Student: The target is rat acyl-CoA-binding protein: SQADFDKAAEEVKRLKTQPTDEEMLFIYSHFKQATVGDVNTDRPGLLDLKGKAKWDSWNKLKGTSKENAMKTYVEKVEELKKKYGI

The starting binder is a nanobody, numbered sequentially along its chain: EVQLLESGGGEVQPGGSLRLSCAASGFTISGNDLSWYRQAPGKQREWVSTINYDDKTEYAESVKGRFTISRDNAKNTLYLQMSSLRAEDTAVYYCAKLRFFYDDDSNPNDGYWGQGTLVTVKP

Folding the sequences together gives this model.
């Protein structure tokens, strides 16, 4: 639900240990897909390394419904809470 | 605490080869993106190469075909194999792990950096 999603977005910021880049990009991309939908910007330039990584991960989710992205986001945040502690 | 420690720099003749190493501690390199940067005297730090968490690699045009980035997850170590070295490759080389945040970042250069290792290509 939207309430579950909003709660997850707050909780992920309180993880005791920062997740790996793979896990962070998973969270970022599903957040963008759930809130915006399909990628709607151009891929950042070569020198914007963080921006390229974020865009690429979001672009992979093209076609995923906002509702499904939201569900996956919540599930992943619960997984990260168990792994890293809150 | 996260630390990155470069080694393998030195003097080399033009056309020569060197392999740089970056020993990581305080985190596992598996699942993380890692990059090499360099800074020549009087110039801004410039990006050289990145290896992504899924082992996809990218290179600056100036080094493509001459440098190879790689890593050994079991040793928690990042490498840069440099060949066909030129005078313009003279620089201090840094390995880096840039930080991602859960939403859009406010500082694109926020991350962890090593102390650097000097590569000098003789004229």

Where do they meet?

Tutor: At a largely helical site, where the target's nonpolar Val12, Met24, Leu25 and Leu49 lie among charged residues such as Asp21, Lys50 and Lys54. All three binder CDR loops and some framework residues take part. Every structure and outcome here is computed rather than measured.

Student: The binder's Asp33 in CDR1 lies near target Asp21, and Tyr102 in CDR3 hydrogen-bonds to target Val12's backbone. What would you expect D33I/Y102F to do to binding?

Tutor: Strengthen it greatly, by prediction, so this mutant becomes the reference for further mutations. Ile33 keeps a backbone hydrogen bond to target Asp21 and rests against it. Phe102 loses its hydrogen bond but sits among target Val12, Pro19, Met24 and Ile27. Less charge repulsion and a better nonpolar match may both help, though their shares cannot be separated.

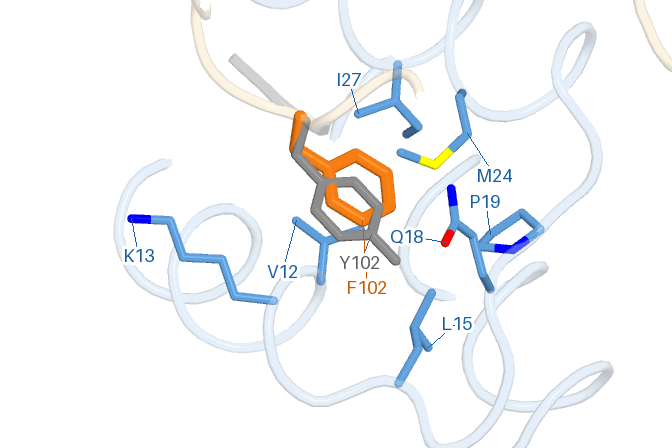
Y102F near target Val12, Pro19, Met24 and Ile27, with the old side chain gray, the new one orange and target residues blue. In every panel, a dashed line is a polar contact in that particular model; the discussion ignores those that don't recur across predictions.

Student: Binder Asp54 in CDR2 has no steady contact, and Pro108 in CDR3 grazes target Lys50. Is D54E/P108V tolerated without loss of affinity?

Tutor: Yes, predicted affinity even improves, making this the reference. Glu54 forms a salt bridge with target Lys60, and Val108's backbone hydrogen-bonds to target Lys50. Glutamate's longer reach, a backbone freed from proline, or both could be responsible.

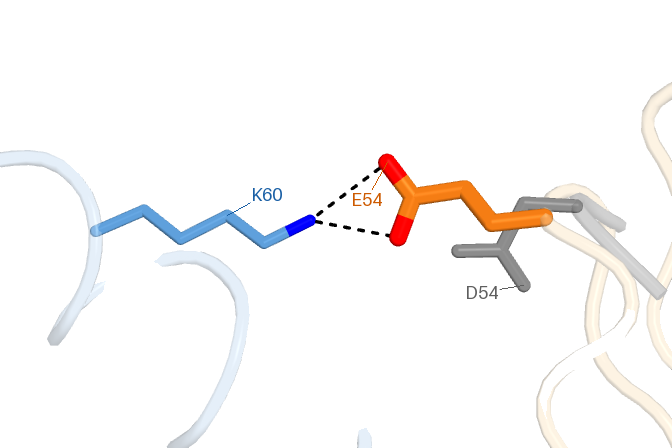
D54E beside target Lys60.

Student: In CDR3, Phe100 contacts target Leu25 and Ala53, while Phe102 occupies its nonpolar patch. Assuming F100M/F102I, is binding predicted to drop?

Tutor: No, it stays about level, and the reference stands. Met100 keeps a backbone hydrogen bond to target Gln18, and Ile102 still meets target Val12, Met24 and Ile27. This nonpolar pair apparently can replace the rings.

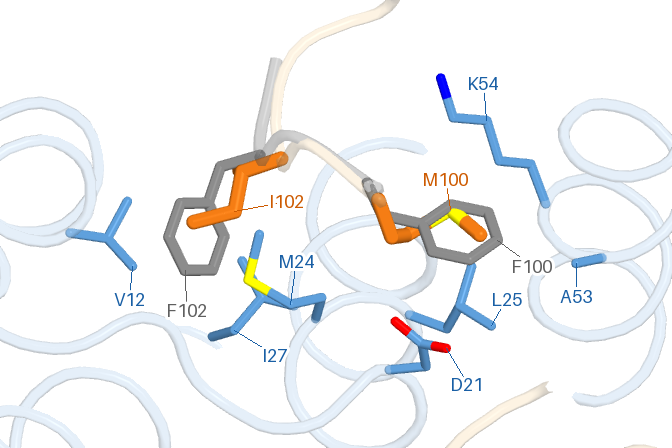
F100M/F102I amid target Val12, Met24, Leu25 and Ile27.

Student: Binder Lys56 in CDR2 sits near the like charge of target Lys60. What should K56S do?

Tutor: Probably nothing to predicted binding, so it is left out. Ser56 makes no steady contact, which suggests the repulsion costs little.

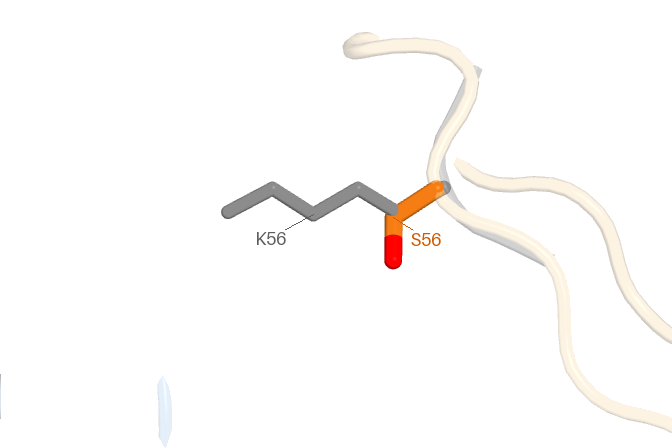
K56S, with no target residue close enough to draw.

Student: Binder Phe100 also touches target Asp21, Met24 and Lys50. Is F100Y tolerated?

Tutor: No, predicted affinity falls. Tyr100 keeps most neighbors but loses target Met24 and the backbone bond to target Gln18. The added hydroxyl may shift the ring's seating.

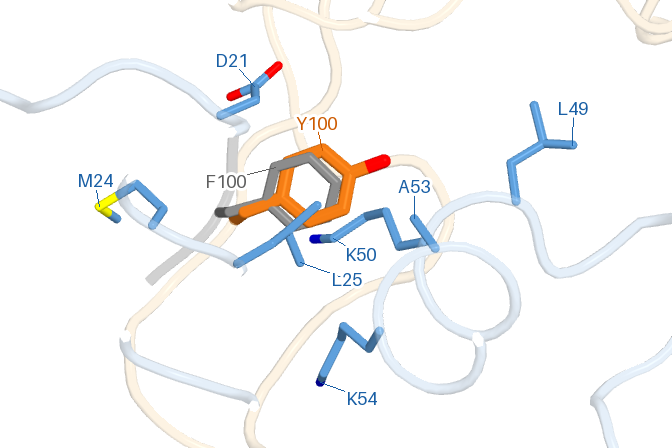
F100Y among target Asp21, Met24, Leu25, Lys50 and Ala53.

Student: Ser30 in CDR1 only brushes target Thr20. With S30R, is binding predicted to drop?

Tutor: No, it holds about level, and the reference is unchanged. Arg30 stays just as peripheral, apparently finding no partner for its charge.

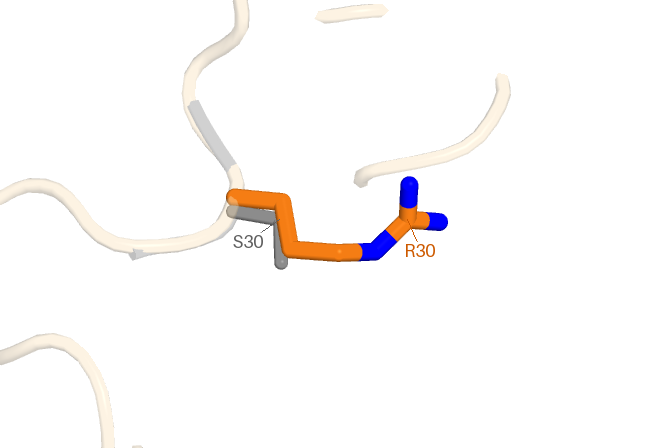
S30R, with no target residue within drawing range.

Student: In CDR3, Phe101 skims target Met24 and Lys50, while Phe102 reaches target Leu15, Pro19 and Ile27. What do you expect from F101Y/F102I?

Tutor: Little change in predicted binding, so neither is kept. Tyr101 remains marginal, and Ile102 retains only target Val12 and Met24. New salt bridges, from binder Asp103 and Asp104 to target Lys13 and Lys54 respectively, may compensate.

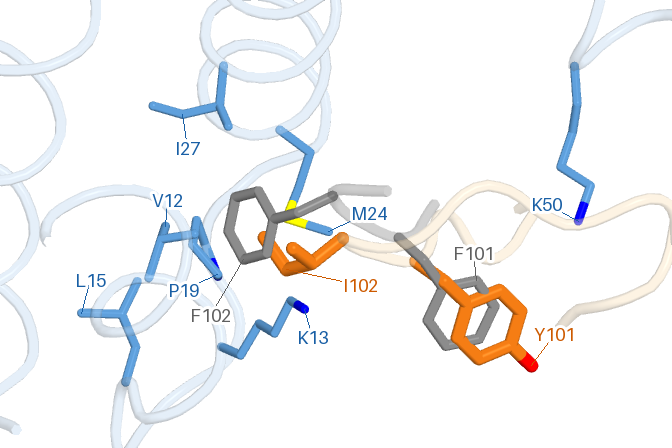
F101Y/F102I near target Val12, Pro19, Met24 and Lys50.

Student: Binder Phe100 lies against target Leu25 and Ala53. Does affinity survive F100L?

Tutor: Some is lost, according to the prediction. Leu100 keeps the bond to target Gln18 but no longer reaches target Ala53. Since methionine is tolerated alongside F102I, reach and shape may matter more than aromaticity.

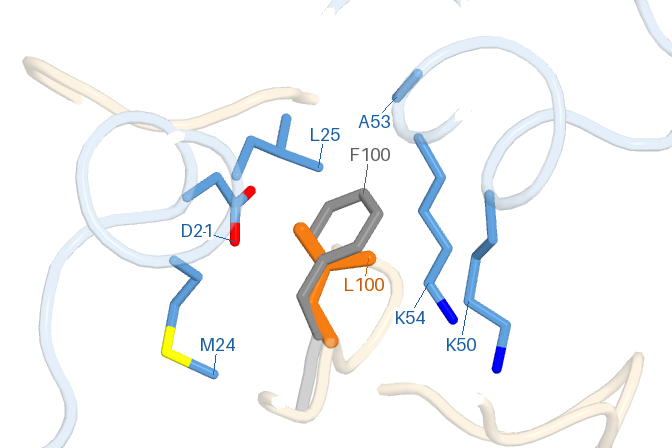
F100L among target Met24, Leu25, Lys50 and Ala53.

Student: Asn32 in CDR1 hydrogen-bonds to target Asp21's backbone, and the backbone of Arg99 in CDR3 bonds to target Lys50. Would N32Y/R99P lower predicted binding?

Tutor: Yes, sharply. Tyr32 still touches target Thr20 and Asp21, but both hydrogen bonds disappear. Tyrosine may be too large for asparagine's role, and proline restricts the backbone and lacks an amide hydrogen. Either could do the damage.

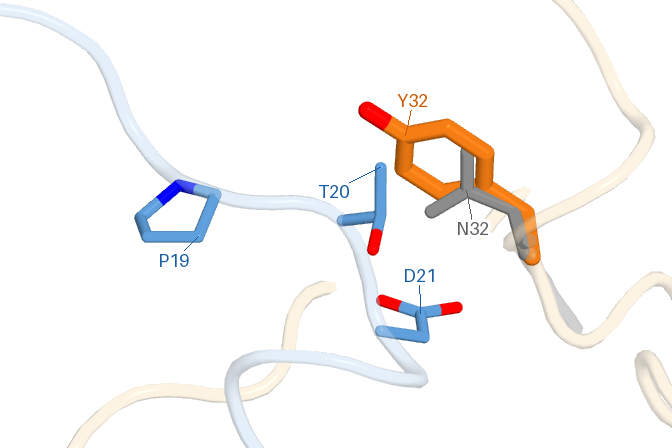
N32Y beside target Pro19, Thr20 and Asp21.

Student: Binder Asn32 nestles against target Thr20 and Asp21, and Phe100 against target Leu25. What would N32R/F100L do?

Tutor: Weaken predicted binding greatly. The binder cannot be placed reliably, so there are no contacts to explain it.

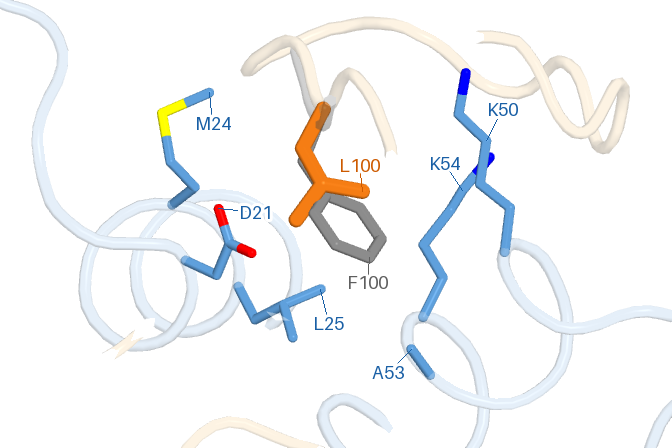
F100L with target Asp21, Met24, Leu25 and Lys54.

Student: Lys97 in CDR3 forms a salt bridge with target Asp21. Is K97R tolerated?

Tutor: No, modelled affinity declines. Arg97 keeps the bridge, but binder Phe100 loses its backbone bond to target Gln18. The bulkier charged group may displace the neighboring loop.

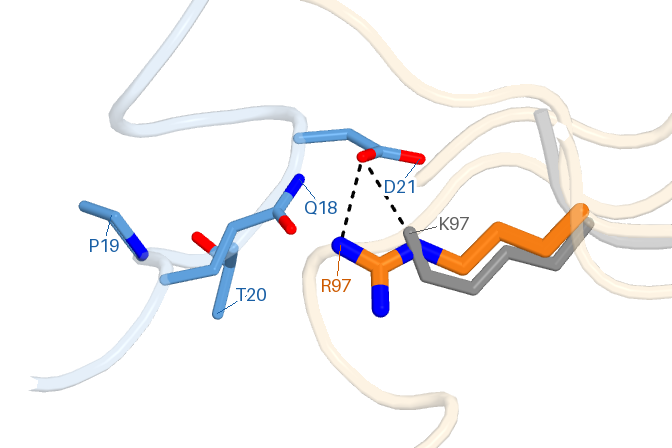
K97R near target Gln18, Pro19, Thr20 and Asp21.

Student: Gly31 in CDR1 bonds backbone to backbone with target Asp21 and Glu22, and Tyr53 in CDR2 covers target Glu22 and Leu25. Assuming G31H/Y53N, does binding drop?

Tutor: Yes, it is predicted to. His31 preserves those bonds and adds one to target Glu22, while Asn53 loses target Leu25. Losing the ring's packing is a plausible cause, but neither mutation appears alone.

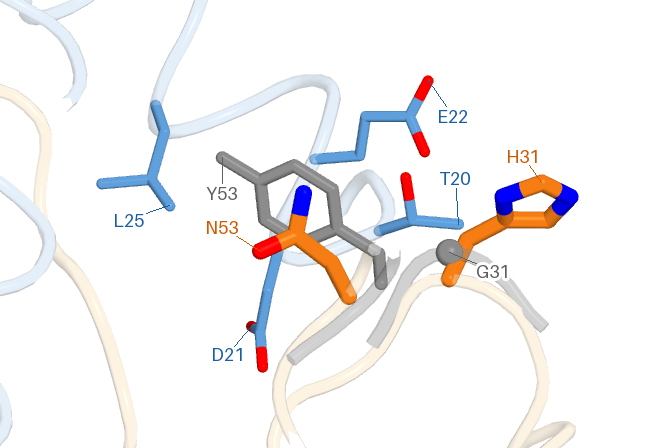
G31H/Y53N beside target Thr20, Asp21, Glu22 and Leu25.

Student: What about N32R alone, replacing the binder side chain that bonds to target Asp21's backbone?

Tutor: Predicted binding is far weaker, again without a trustworthy placement. So N32R is damaging even without F100L. Presumably this spot needs a compact hydrogen-bonding side chain, which also fits the result with tyrosine.

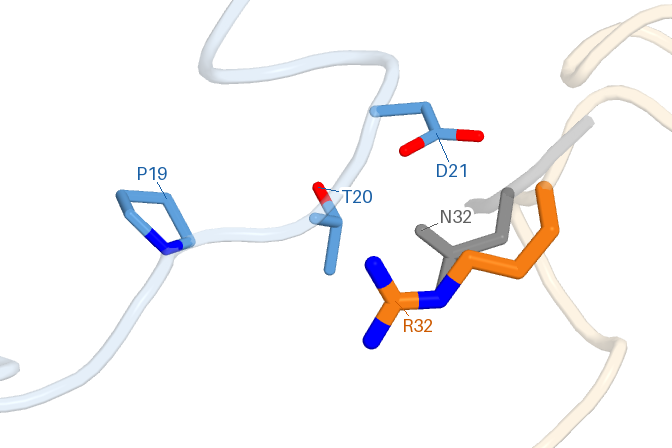
N32R beside target Pro19, Thr20 and Asp21.

Student: Binder Phe101 makes only glancing contact with target Met24 and Lys50. Is F101S tolerated?

Tutor: Yes, and predicted affinity improves, so this becomes the reference. Ser101 just grazes target Met24, while binder Asn107 gains contact with target Gly51. That contact also appears with S30R, so it explains little. Perhaps the loop settles better without an underused ring.

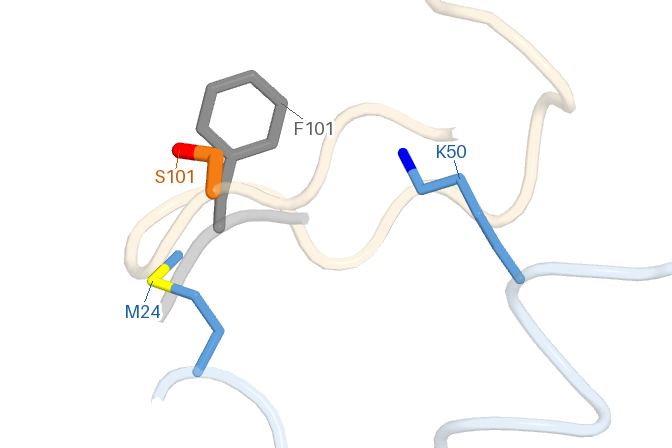
F101S near target Met24 and Lys50.

Student: Binder Phe102 now touches target Val12, Lys13, Pro19, Met24 and Ile27, and its neighbor Asp103 forms a salt bridge with that lysine. Is binding predicted to drop with F102M/D103E?

Tutor: Yes, it drops. Met102 loses target Lys13 and Pro19, and Glu103 has no steady partner. Either loss could matter, and the tolerance of Ile102 cautions against blaming the missing ring alone.

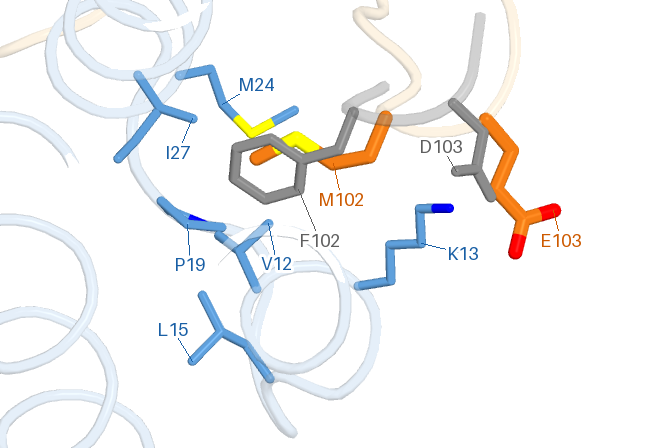
F102M/D103E near target Val12, Lys13, Pro19 and Met24.

Student: Binder Val108 now only skims target Lys50. What would V108G do?

Tutor: Probably nothing to predicted binding, so valine stays. Gly108 bonds backbone to backbone with target Lys50, suggesting that the valine side chain is dispensable.

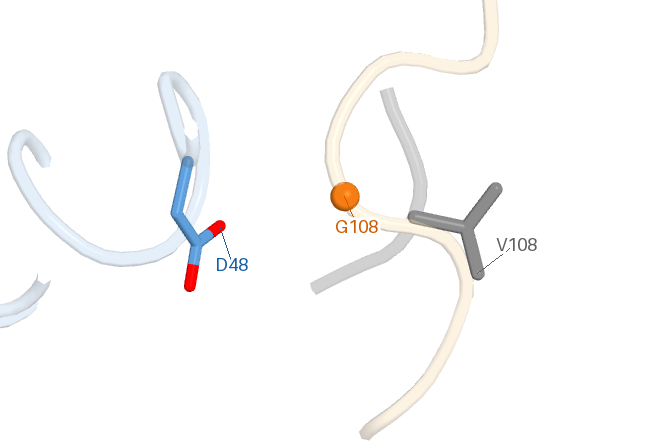
V108G beside target Asp48.

Student: Which design comes out best?

Tutor: The one carrying D33I/D54E/F101S/Y102F/P108V, which has a confidently modelled interface and is predicted to bind far better than the start: EVQLLESGGGEVQPGGSLRLSCAASGFTISGNILSWYRQAPGKQREWVSTINYEDKTEYAESVKGRFTISRDNAKNTLYLQMSSLRAEDTAVYYCAKLRFSFDDDSNVNDGYWGQGTLVTVKP

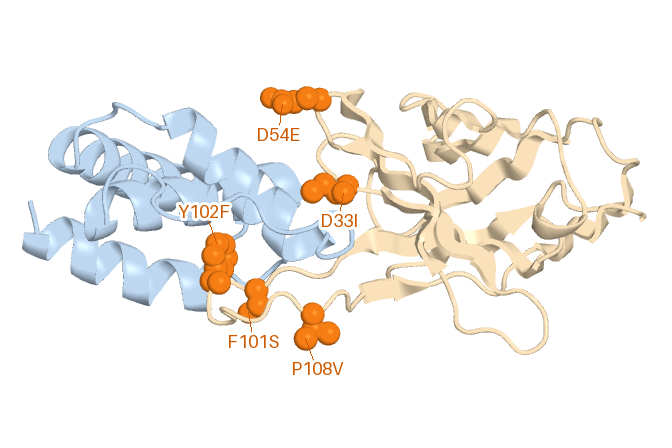
The final complex, with the target pale blue, the binder pale orange and side chains that differ from the start as orange spheres.

Student: What does this target want from a binder?

Tutor: The predictions favor a close fit around target Asp21, with binder Asn32 bonding to its backbone, Lys97 pairing with its charge, and probably a nonpolar residue instead of an acid at 33. The target's nonpolar surface suits binder Phe100 and Phe102, though methionine and isoleucine there are tolerated together. Binder Tyr53 covers target Leu25, while framework Tyr37 and Trp47, never varied, cover target Leu49.

Around that core, binder acids at 54, 58, 103, 104 and 110 meet the target's positive charges. Serine is favored over phenylalanine at binder position 101, whereas 30, 56 and 108 appear permissive. The predictions argue against bulky residues at 32, arginine at 97, and tyrosine or leucine at 100. Proline at 99, G31H/Y53N and F102M/D103E also look unfavorable, though that evidence comes only from paired mutations.